The target is a phosphotyrosine protein phosphatase I domain-containing protein.

Target sequence: MNVLFVCSRNQWRSPTAEQVFRRYSTLAVRSAGTSRNARKSVSHDLLQWADVICVMEHKHKNRLMAEYRRIIENKPLYVLDIPDDYRYMDPALVQLLEELVPEKLGITG

Starting nanobody, numbered sequentially along its chain: QVQLVESGGGLVQPGGSLRLSCAASGFTFSKYAMYWVRQPPGKGLEWVSGIGAFFGYKIYADSVEGRFTIIRDNDKKMVYLQMTSLKTEDTAVYYCAKGDRRGNRVFFSYEGQGTQVTVSS

In silico complex, binder last:
């Protein structure tokens, strides 16, 4: 299952999710940002690659739907509701991701 | 009452090793992420390491990665910090903490007295 994690700039929240979930053998994980100035910006190819999309906030969903509706409208998309309060690998962020992502994806540890 | 009791600190020379222990009680230990933080002399608390409850994801501050190992034992309700290649800058009081998630926020609880680690020649 190909999982794409999305935040705004792809500096902290979505790269942390990619790092945490890289160890799952049943998942292939990538991350991107909705901003044109992101470290890695969302693209047509990344969205096509994804089987499921996890965004950090509703505004990320809205931006993806505004630009890429045709690609993503029939794909599972979950909003994690993780605010922009965390730096890369912040221990609180890691705990949130480890608890919320499996719940949304319906996977067990 | 949540209780966290740290132990295993002491005086050790640079390059030495030490294993800290944290005995937990008063909560369902296996359901909570656990952390080590430290307070160097004259400084504030700094985060050291954490271990998740779900599948035990281990995370480390850059300054200790490769030297310290966090370990949990859910049956004994224990968290350990195995420290190797100790440096003088590792001198601090070490505390364990329980991570408590409420919605999309995490709060760390520091309940114990801590254990002193002193790295000196």
């Amino acid at each position: 299952m190909n999982v794409l994690f999305v935040c705004s700039r792809n500096q902290w929240r979505s790269p942390t999710a990619e790092q945490v979930f890289r160890r799952y053998s049943t998942l292939a994980v990538r991350s991107a940002g909705t901003s044109r100035n992101a470290r890695k910006s969302v693209s047509h190819d990344l969205l096509q690659w994804a089987d499921v999309i996890c965004v950090m906030e509703h505004k990320h969903k809205n931006r993806l739907m505004a630009e890429y509706r045709r690609i993503i409208e029939n794909k599972p998309l979950y909003v994690l509701d993780i605010p922009d309060d965390y730096r890369y690998m912040d221990p609180a962020l890691v705990q949130l991701l480890e608890e919320l992502v499996p719940e949304k994806l319906g996977i067990t540890g | 009452q949540v209780q966290l009791v740290e132990s295993g600190g002491g005086l050790v020379q640079p390059g030495g090793s030490l294993r800290l222990s944290c005995a937990a009680s008063g909560f369902t230990f296996s359901k909570y992420a656990m952390y080590w933080v430290r307070q160097p002399p004259g400084k504030g608390l700094e985060w050291v390491s954490g271990i998740g409850a779900f599948f035990g994801y281990k995370i480390y501050a850059d300054s200790v990665e490769g030297r310290f190992t966090i370990i949990r034992d859910n049956d004994k309700k224990m968290v350990y910090l195995q420290m190797t290649s100790l440096k003088t800058e590792d001198t601090a009081v070490y505390y364990c903490a329980k991570g408590d998630r409420r919605g999309n926020r995490v709060f760390f609880s520091y309940e114990g007295q801590g254990t002193q680690v002193t790295v000196s020649s």

Every structure here is predicted, and every effect on binding is judged from those models rather than measured.

How does changing the binder's Ala53 to His, Phe54 to Ile and Tyr57 to Leu affect recognition of the target? Predicted recognition improves, and this variant becomes the running best. Ala53 only grazed the target's Glu98, whereas His53 hydrogen-bonds to its Glu99. The smaller Ile54 stays against target Glu98 and trades Pro102, Thr108 and Gly109 for Glu99. Leu57 keeps target Val20 and Arg23 but gives up Met89 and a backbone hydrogen bond to Glu98. The histidine's new bond may help, though the mutations share the credit.

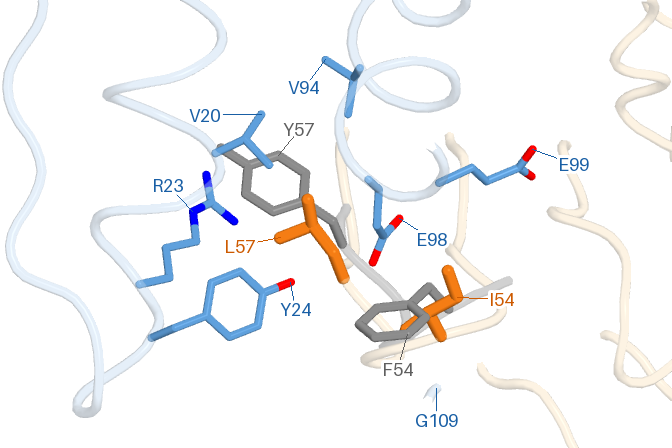
Tyr57 to Leu and Phe54 to Ile, with old side chains gray, new ones orange, and target residues including Val20, Arg23 and Glu98 blue. Throughout, dashed lines are the polar contacts of just the one model drawn; the discussion ignores those that don't recur across predictions.

Is the combination of Tyr32 to Lys, Lys58 to Pro, Asp100 to Glu and Phe108 to Met an upgrade? Yes, a predicted upgrade, and all four are carried forward. Tyr32 had no stable partner, but Lys32 forms a salt bridge with target Glu99, a plausible source of the gain. Binder position 58 stays out of contact, Glu100 brushes target Gln95, and Met108 loses the phenylalanine's contact with target Pro91. The binder also resettles, bringing its Ala33 against target Pro91 and its His53 against target Val94.

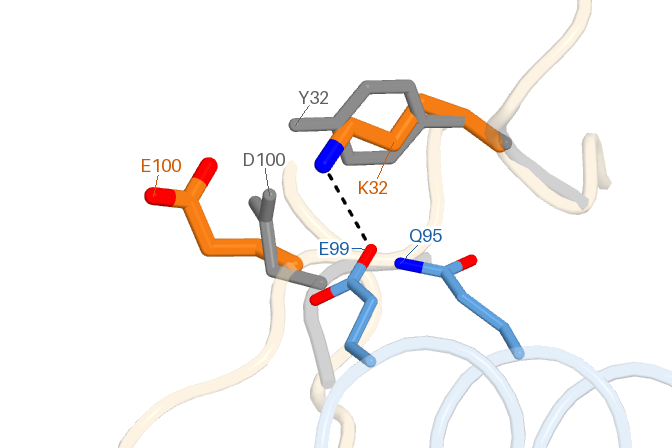
Tyr32 to Lys and Asp100 to Glu near target Gln95 and Glu99, with the old binder overlaid on the new pose.

What would you expect from Ile54 to Leu alone? Expect weaker binding. In the running best's shifted pose, Ile54 lies against the target's Val20, Arg23, Val94 and Glu98, while leucine keeps only Val94 and Glu98. These side chains are the same size, so where they branch probably matters.

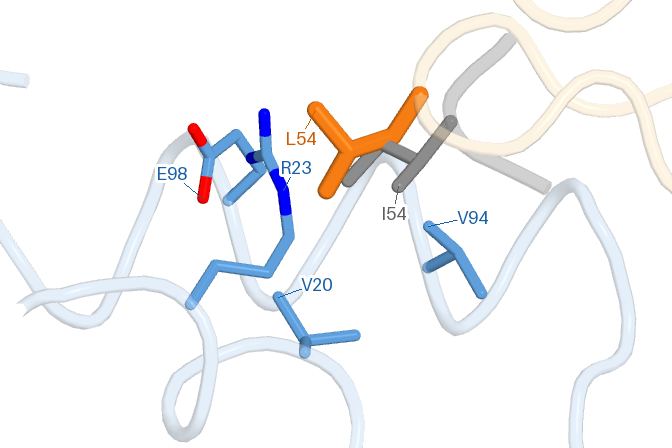
Ile54 to Leu beside target Val20, Arg23, Val94 and Glu98.

What happens to binding with Ala33 to Tyr, Phe55 to Tyr and Leu57 to Ile? It is predicted to go down. Tyr33 rests on target Gln95 but lacks alanine's backbone hydrogen bond to it and its contact with Pro91. Binder position 55 leaves target Gln19, Val20, Arg23 and Met89 for Tyr24 and Gly109, and position 57 leaves Met89 for Arg23 and Tyr24. The whole binder moves, perhaps to accommodate the larger residue 33, and its Lys32 salt bridge breaks.

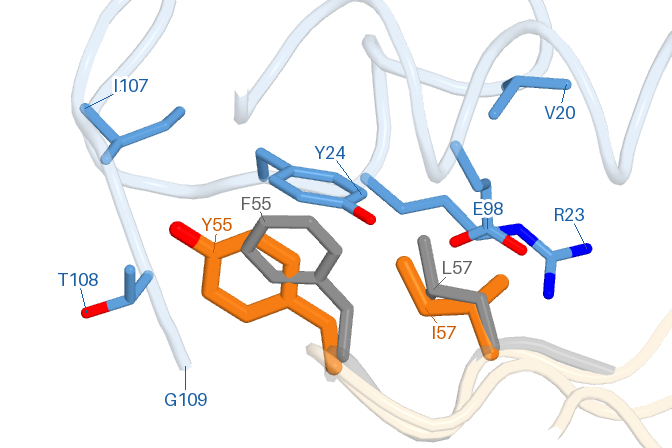
Phe55 to Tyr and Leu57 to Ile near target Arg23, Tyr24 and Gly109, with the old binder overlaid on the new pose.

How does recognition respond to Leu57 to Phe, Ile59 to Leu and Asn104 to Lys? It suffers badly in the prediction. Binder positions 57 and 59 still meet target Met89 and Pro91, respectively. Lys104 still touches target Asp81, but without asparagine's hydrogen bond to that residue's backbone. This loss may contribute, although the contacts hardly explain so large a drop.

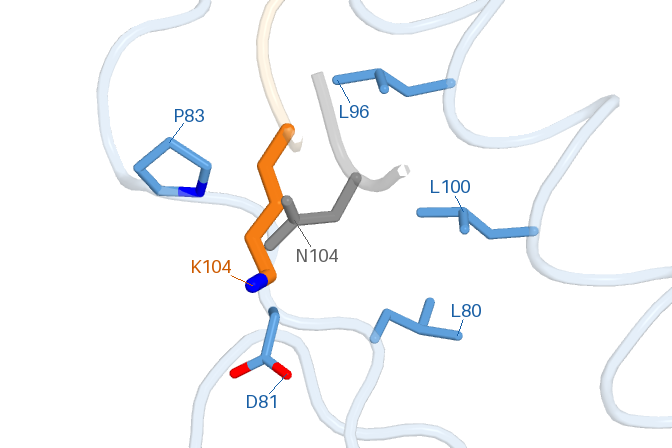
Asn104 to Lys near target Leu80, Asp81 and Pro83.

Is Lys32 to Ser an upgrade? No, a predicted downgrade. The short, neutral serine makes no lasting contact where lysine paired with target Glu99. With nothing else mutated, this suggests that the salt bridge is worth having.

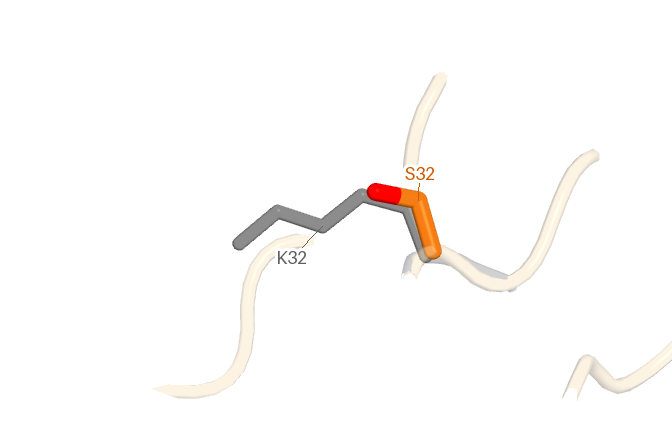
Lys32 to Ser, with the old binder overlaid on the new pose and no target residue near enough to draw.

What should you expect from Ala33 to Leu, Gly52 to Ile and Gly99 to Thr? Expect much weaker binding. The binder's Ala33 and Gly99 both made backbone hydrogen bonds to target Gln95, and Gly52 skimmed target Pro91. Larger side chains may crowd this close approach, but the variant cannot be placed reliably, so its contacts are unknown.

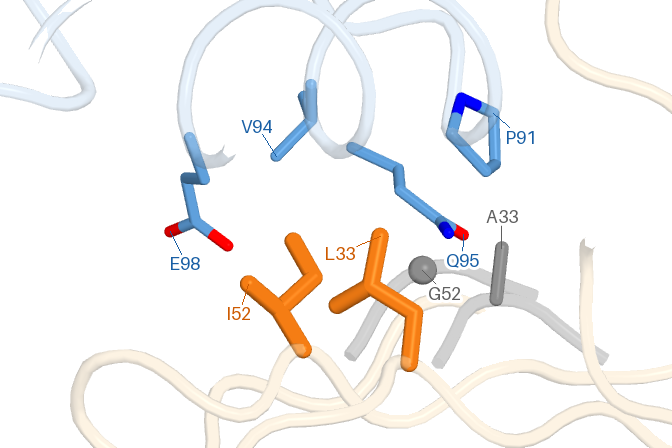
Ala33 to Leu and Gly52 to Ile with target Pro91, Val94, Gln95 and Glu98.

What happens to binding in the Ile59 to Leu variant? It is predicted to stay put, and the running best keeps isoleucine. Either side chain covers the nonpolar ring of target Pro91. The earlier drop involving this mutation therefore probably came from Phe57, Lys104 or the combination.

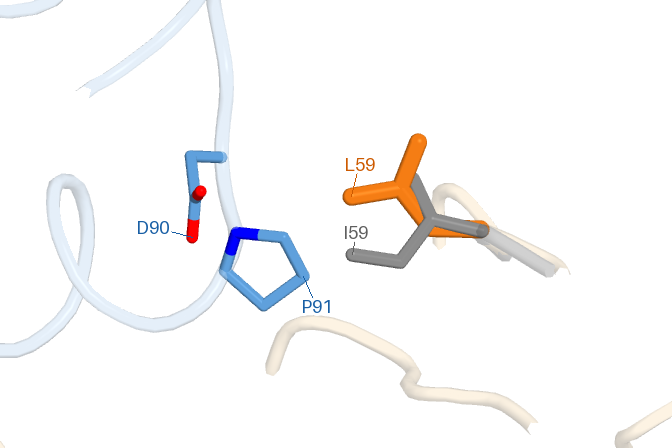
Ile59 to Leu beside target Asp90 and Pro91.

What do Ile54 to Leu, Asn104 to Arg and Ser109 to Asp do to recognition? Modelled recognition suffers greatly. Leu54 retains only target Glu98, losing Val20, Arg23 and Val94. Arg104 replaces the hydrogen bond to target Asp81 with a salt bridge and adds a backbone hydrogen bond to target Tyr86, while binder position 109 stays out of contact. The new polar links apparently cannot make up for what is lost.

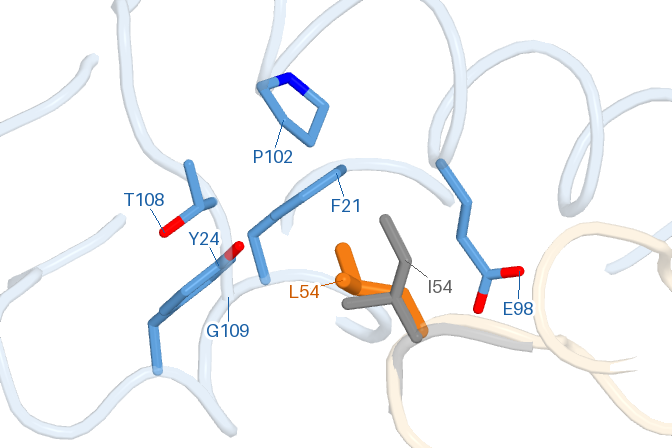
Ile54 to Leu near target Tyr24, Glu98 and Pro102, with the old binder overlaid on the new pose.

Would you call Gly52 to Glu an upgrade? Yes, by prediction, and it joins the running best. Glycine scarcely reached target Pro91, whereas glutamate lies against both Pro91 and Val94, although the binder's Phe55 lets go of target Val20. No salt bridge appears, so the benefit may come from glutamate's methylene groups filling space beside these nonpolar residues.

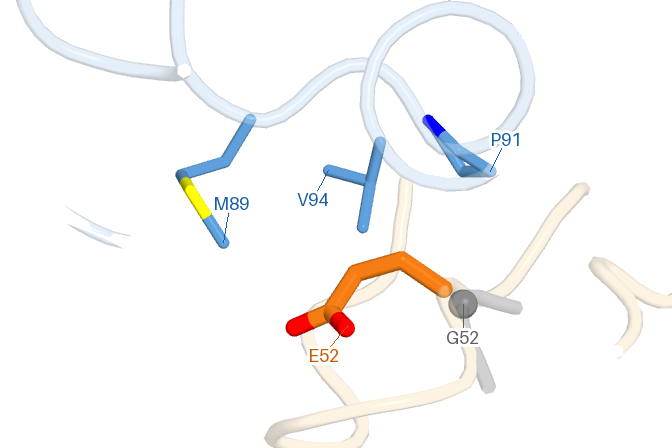
Gly52 to Glu beside target Met89, Pro91 and Val94.

What would you expect if His53 to Gly, Ile54 to Leu, Phe107 to Tyr and Met108 to Trp were applied together? Expect far weaker binding. No trustworthy pose emerges. Glycine removes the ring that lay against target Val94 and Gln95 and hydrogen-bonded to Glu98, and Leu54 was already unfavorable alone. These seem likelier causes than binder positions 107 and 108, which had no regular contact to lose.

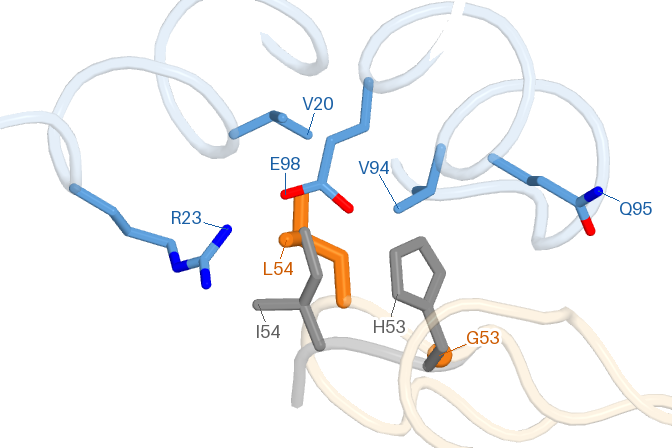
Ile54 to Leu and His53 to Gly, overlaid on the earlier pose near target Val20, Arg23, Val94 and Glu98.

Where does binding go with His53 to Ser, Leu57 to Met and Arg105 to Asn? It is predicted to fall sharply. Ser53 only brushes target Val94, losing histidine's contact with Gln95 and bond to Glu98. Met57 keeps target Met89, and Asn105 exchanges a faint touch on target Leu96 for a hydrogen bond to Tyr86. The missing histidine is again a suspect, though it is not tested alone.

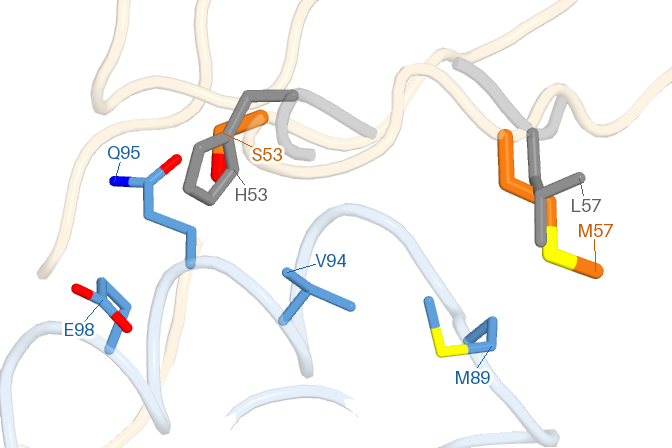
His53 to Ser and Leu57 to Met with target Met89, Val94, Gln95 and Glu98.

How well does the binder recognize the target after Glu52 to Val? Much less well, the model predicts. Valine sits against target Gln95 and Glu98 instead of Pro91 and Val94. The binder shifts, losing its Lys32 salt bridge and Ala33's hold on target Pro91 and Gln95. A side chain that branches so near the backbone may not fit the previous arrangement.

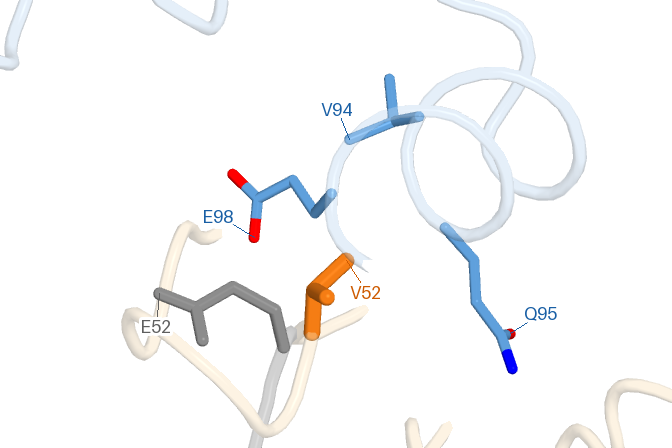
Glu52 to Val near target Val94, Gln95 and Glu98, with the old binder overlaid on the new pose.

Is Ile51 to Phe an upgrade? No, a large predicted downgrade. Ile51 had only glancing contact with target Pro91, and the variant has no dependable pose, so contacts do not explain the result. The bulky ring might disturb the nanobody's own packing just before residues 52 to 55.

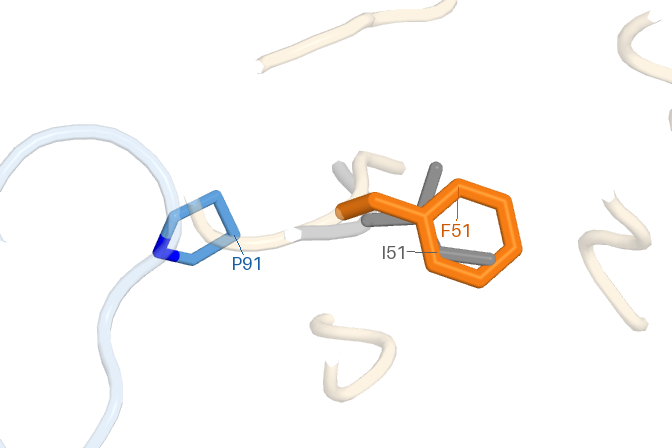
Ile51 to Phe, overlaid on the earlier pose near target Pro91.

What would you expect of Lys31 to Gln, Ala33 to Ser, Glu52 to Asp and Phe55 to Met? Expect a steep loss of binding. Gln31 loses lysine's marginal contacts, Ser33 loses target Pro91 and Gln95, and Met55 leaves target Gln19, Arg23 and Met89 for Tyr24. Asp52 gives up target Pro91 and Val94 and ends up near Glu98, where the negative charges probably repel. The binder's His53 also loses its bond to that glutamate.

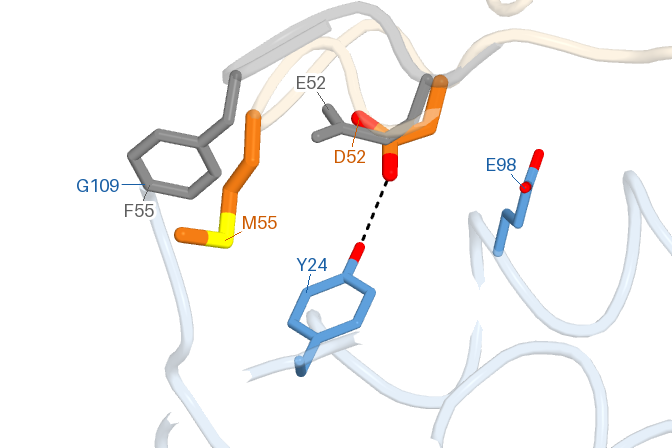
Phe55 to Met and Glu52 to Asp near target Tyr24, Glu98 and Gly109, with the old binder overlaid on the new pose.

What happens to binding in the Glu52 to Phe variant? It goes far down in the prediction. The ring keeps target Pro91 and Val94 and adds Gln95 and Glu98, but the binder moves and, as with valine, sheds the Lys32 salt bridge and Ala33's backbone hydrogen bond. Broader contact at one position seems to cost more useful interactions elsewhere.

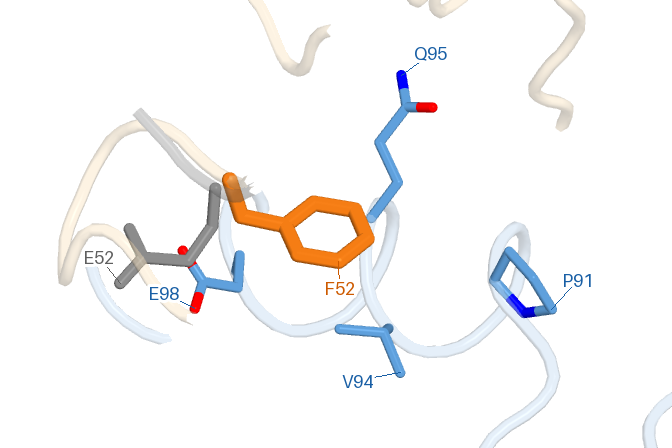
Glu52 to Phe near target Pro91, Val94, Gln95 and Glu98, with the old binder overlaid on the new pose.

How is recognition affected by Ile54 to Arg, Ile59 to Asn and Arg105 to Phe? Predicted recognition suffers severely. Arg54 finds no stable partner, Asn59 leaves target Pro91 for the target's Lys59 and Asn62, and Phe105 lands on target Asn74, Lys75 and Pro76. This is a different surface, suggesting that polar replacements for the isoleucines may undo the nonpolar fit at the original site.

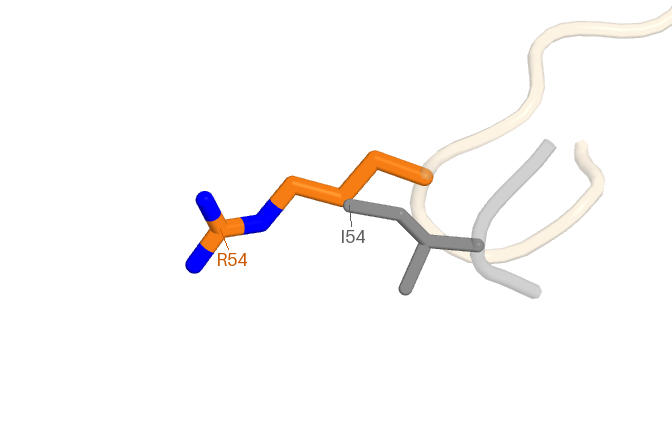
Ile54 to Arg, with the old binder overlaid on the new pose and no target residue near enough to draw.

Do Tyr35 to Ser, Glu52 to Tyr, Phe55 to Leu and Arg101 to Lys add up to an upgrade? No, a major predicted downgrade. Tyr35 had rested on target Pro91 and hydrogen-bonded to the backbone of Ala92, while Arg101 bridged target Glu99 and Glu103. Serine lacks tyrosine's reach, and lysine lacks arginine's broad charged group. Positions 52 and 55 also touched the target, however, and without a credible pose the blame cannot be divided.

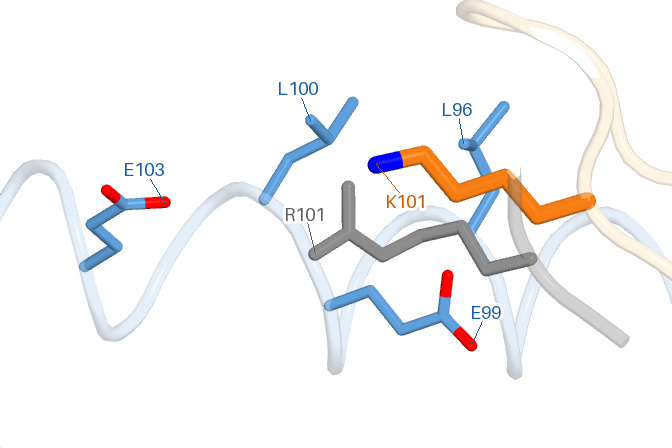
Arg101 to Lys with target Leu96, Glu99, Leu100 and Glu103.

What would you expect from Ala33 to Leu, Gly50 to Asp, Glu52 to Arg and Arg105 to Asn? Expect binding to weaken greatly. Binder positions 33, 50 and 52 all bordered target Pro91, and Arg105 grazed target Leu96. Added bulk and altered charge around the proline may be hard to accommodate, but the modelled placement is too uncertain to show this.

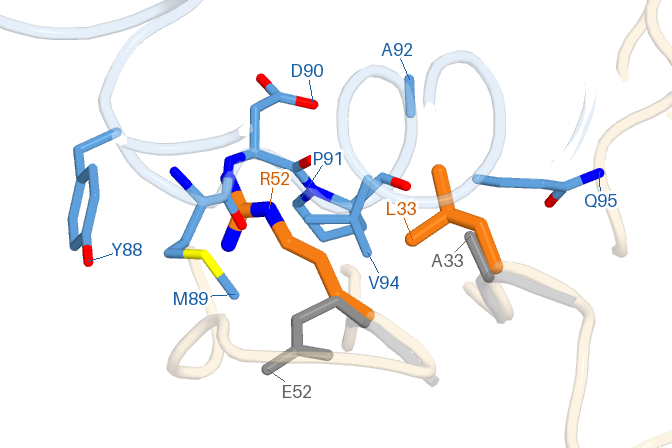
Glu52 to Arg and Ala33 to Leu, overlaid on the earlier pose near target Met89, Pro91, Val94 and Gln95.

The overall best design carries Tyr32 to Lys, Gly52 to Glu, Ala53 to His, Phe54 to Ile, Tyr57 to Leu, Lys58 to Pro, Asp100 to Glu and Phe108 to Met. It is predicted to bind far better than the starting nanobody, with a confidently modelled interface.

Its sequence: QVQLVESGGGLVQPGGSLRLSCAASGFTFSKKAMYWVRQPPGKGLEWVSGIEHIFGLPIYADSVEGRFTIIRDNDKKMVYLQMTSLKTEDTAVYYCAKGERRGNRVFMSYEGQGTQVTVSS

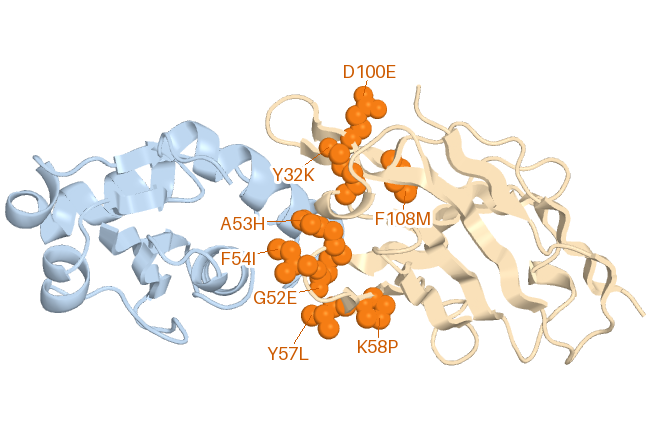
The whole final complex, with the target pale blue, the binder pale orange and side chains that differ from the start as orange spheres.

The predictions favor a binder that covers the target's helix from Pro91 to Glu103, matching its acidic residues with positive charges and hydrogen bonds. Binder Lys32 pairs with target Glu99, Arg101 with Glu99 and Glu103, and His53 with Glu98. Around target Pro91 and Val94, they favor the binder's aromatic Tyr35, flexible Glu52 and either isoleucine or leucine at 59. The binder's small Ala33 and Gly99 make backbone hydrogen bonds to target Gln95, and its Asn104 bonds to the backbone of target Asp81. Nonpolar binder side chains complete the fit: Ile54 on target Val20, Arg23 and Val94, Phe55 and Leu57 on Met89, and Val106 on Ala92, Gln95 and Leu96.

Single mutations support the binder's Lys32, Ile51, Glu52 and Ile54 most directly, arguing against serine at 32, phenylalanine at 51, valine or phenylalanine at 52, and leucine at 54. With less certainty, since these changes came in groups, the predictions also discourage enlarging binder positions 33 and 99, shrinking His53, replacing Asn104, and making 54 and 59 polar.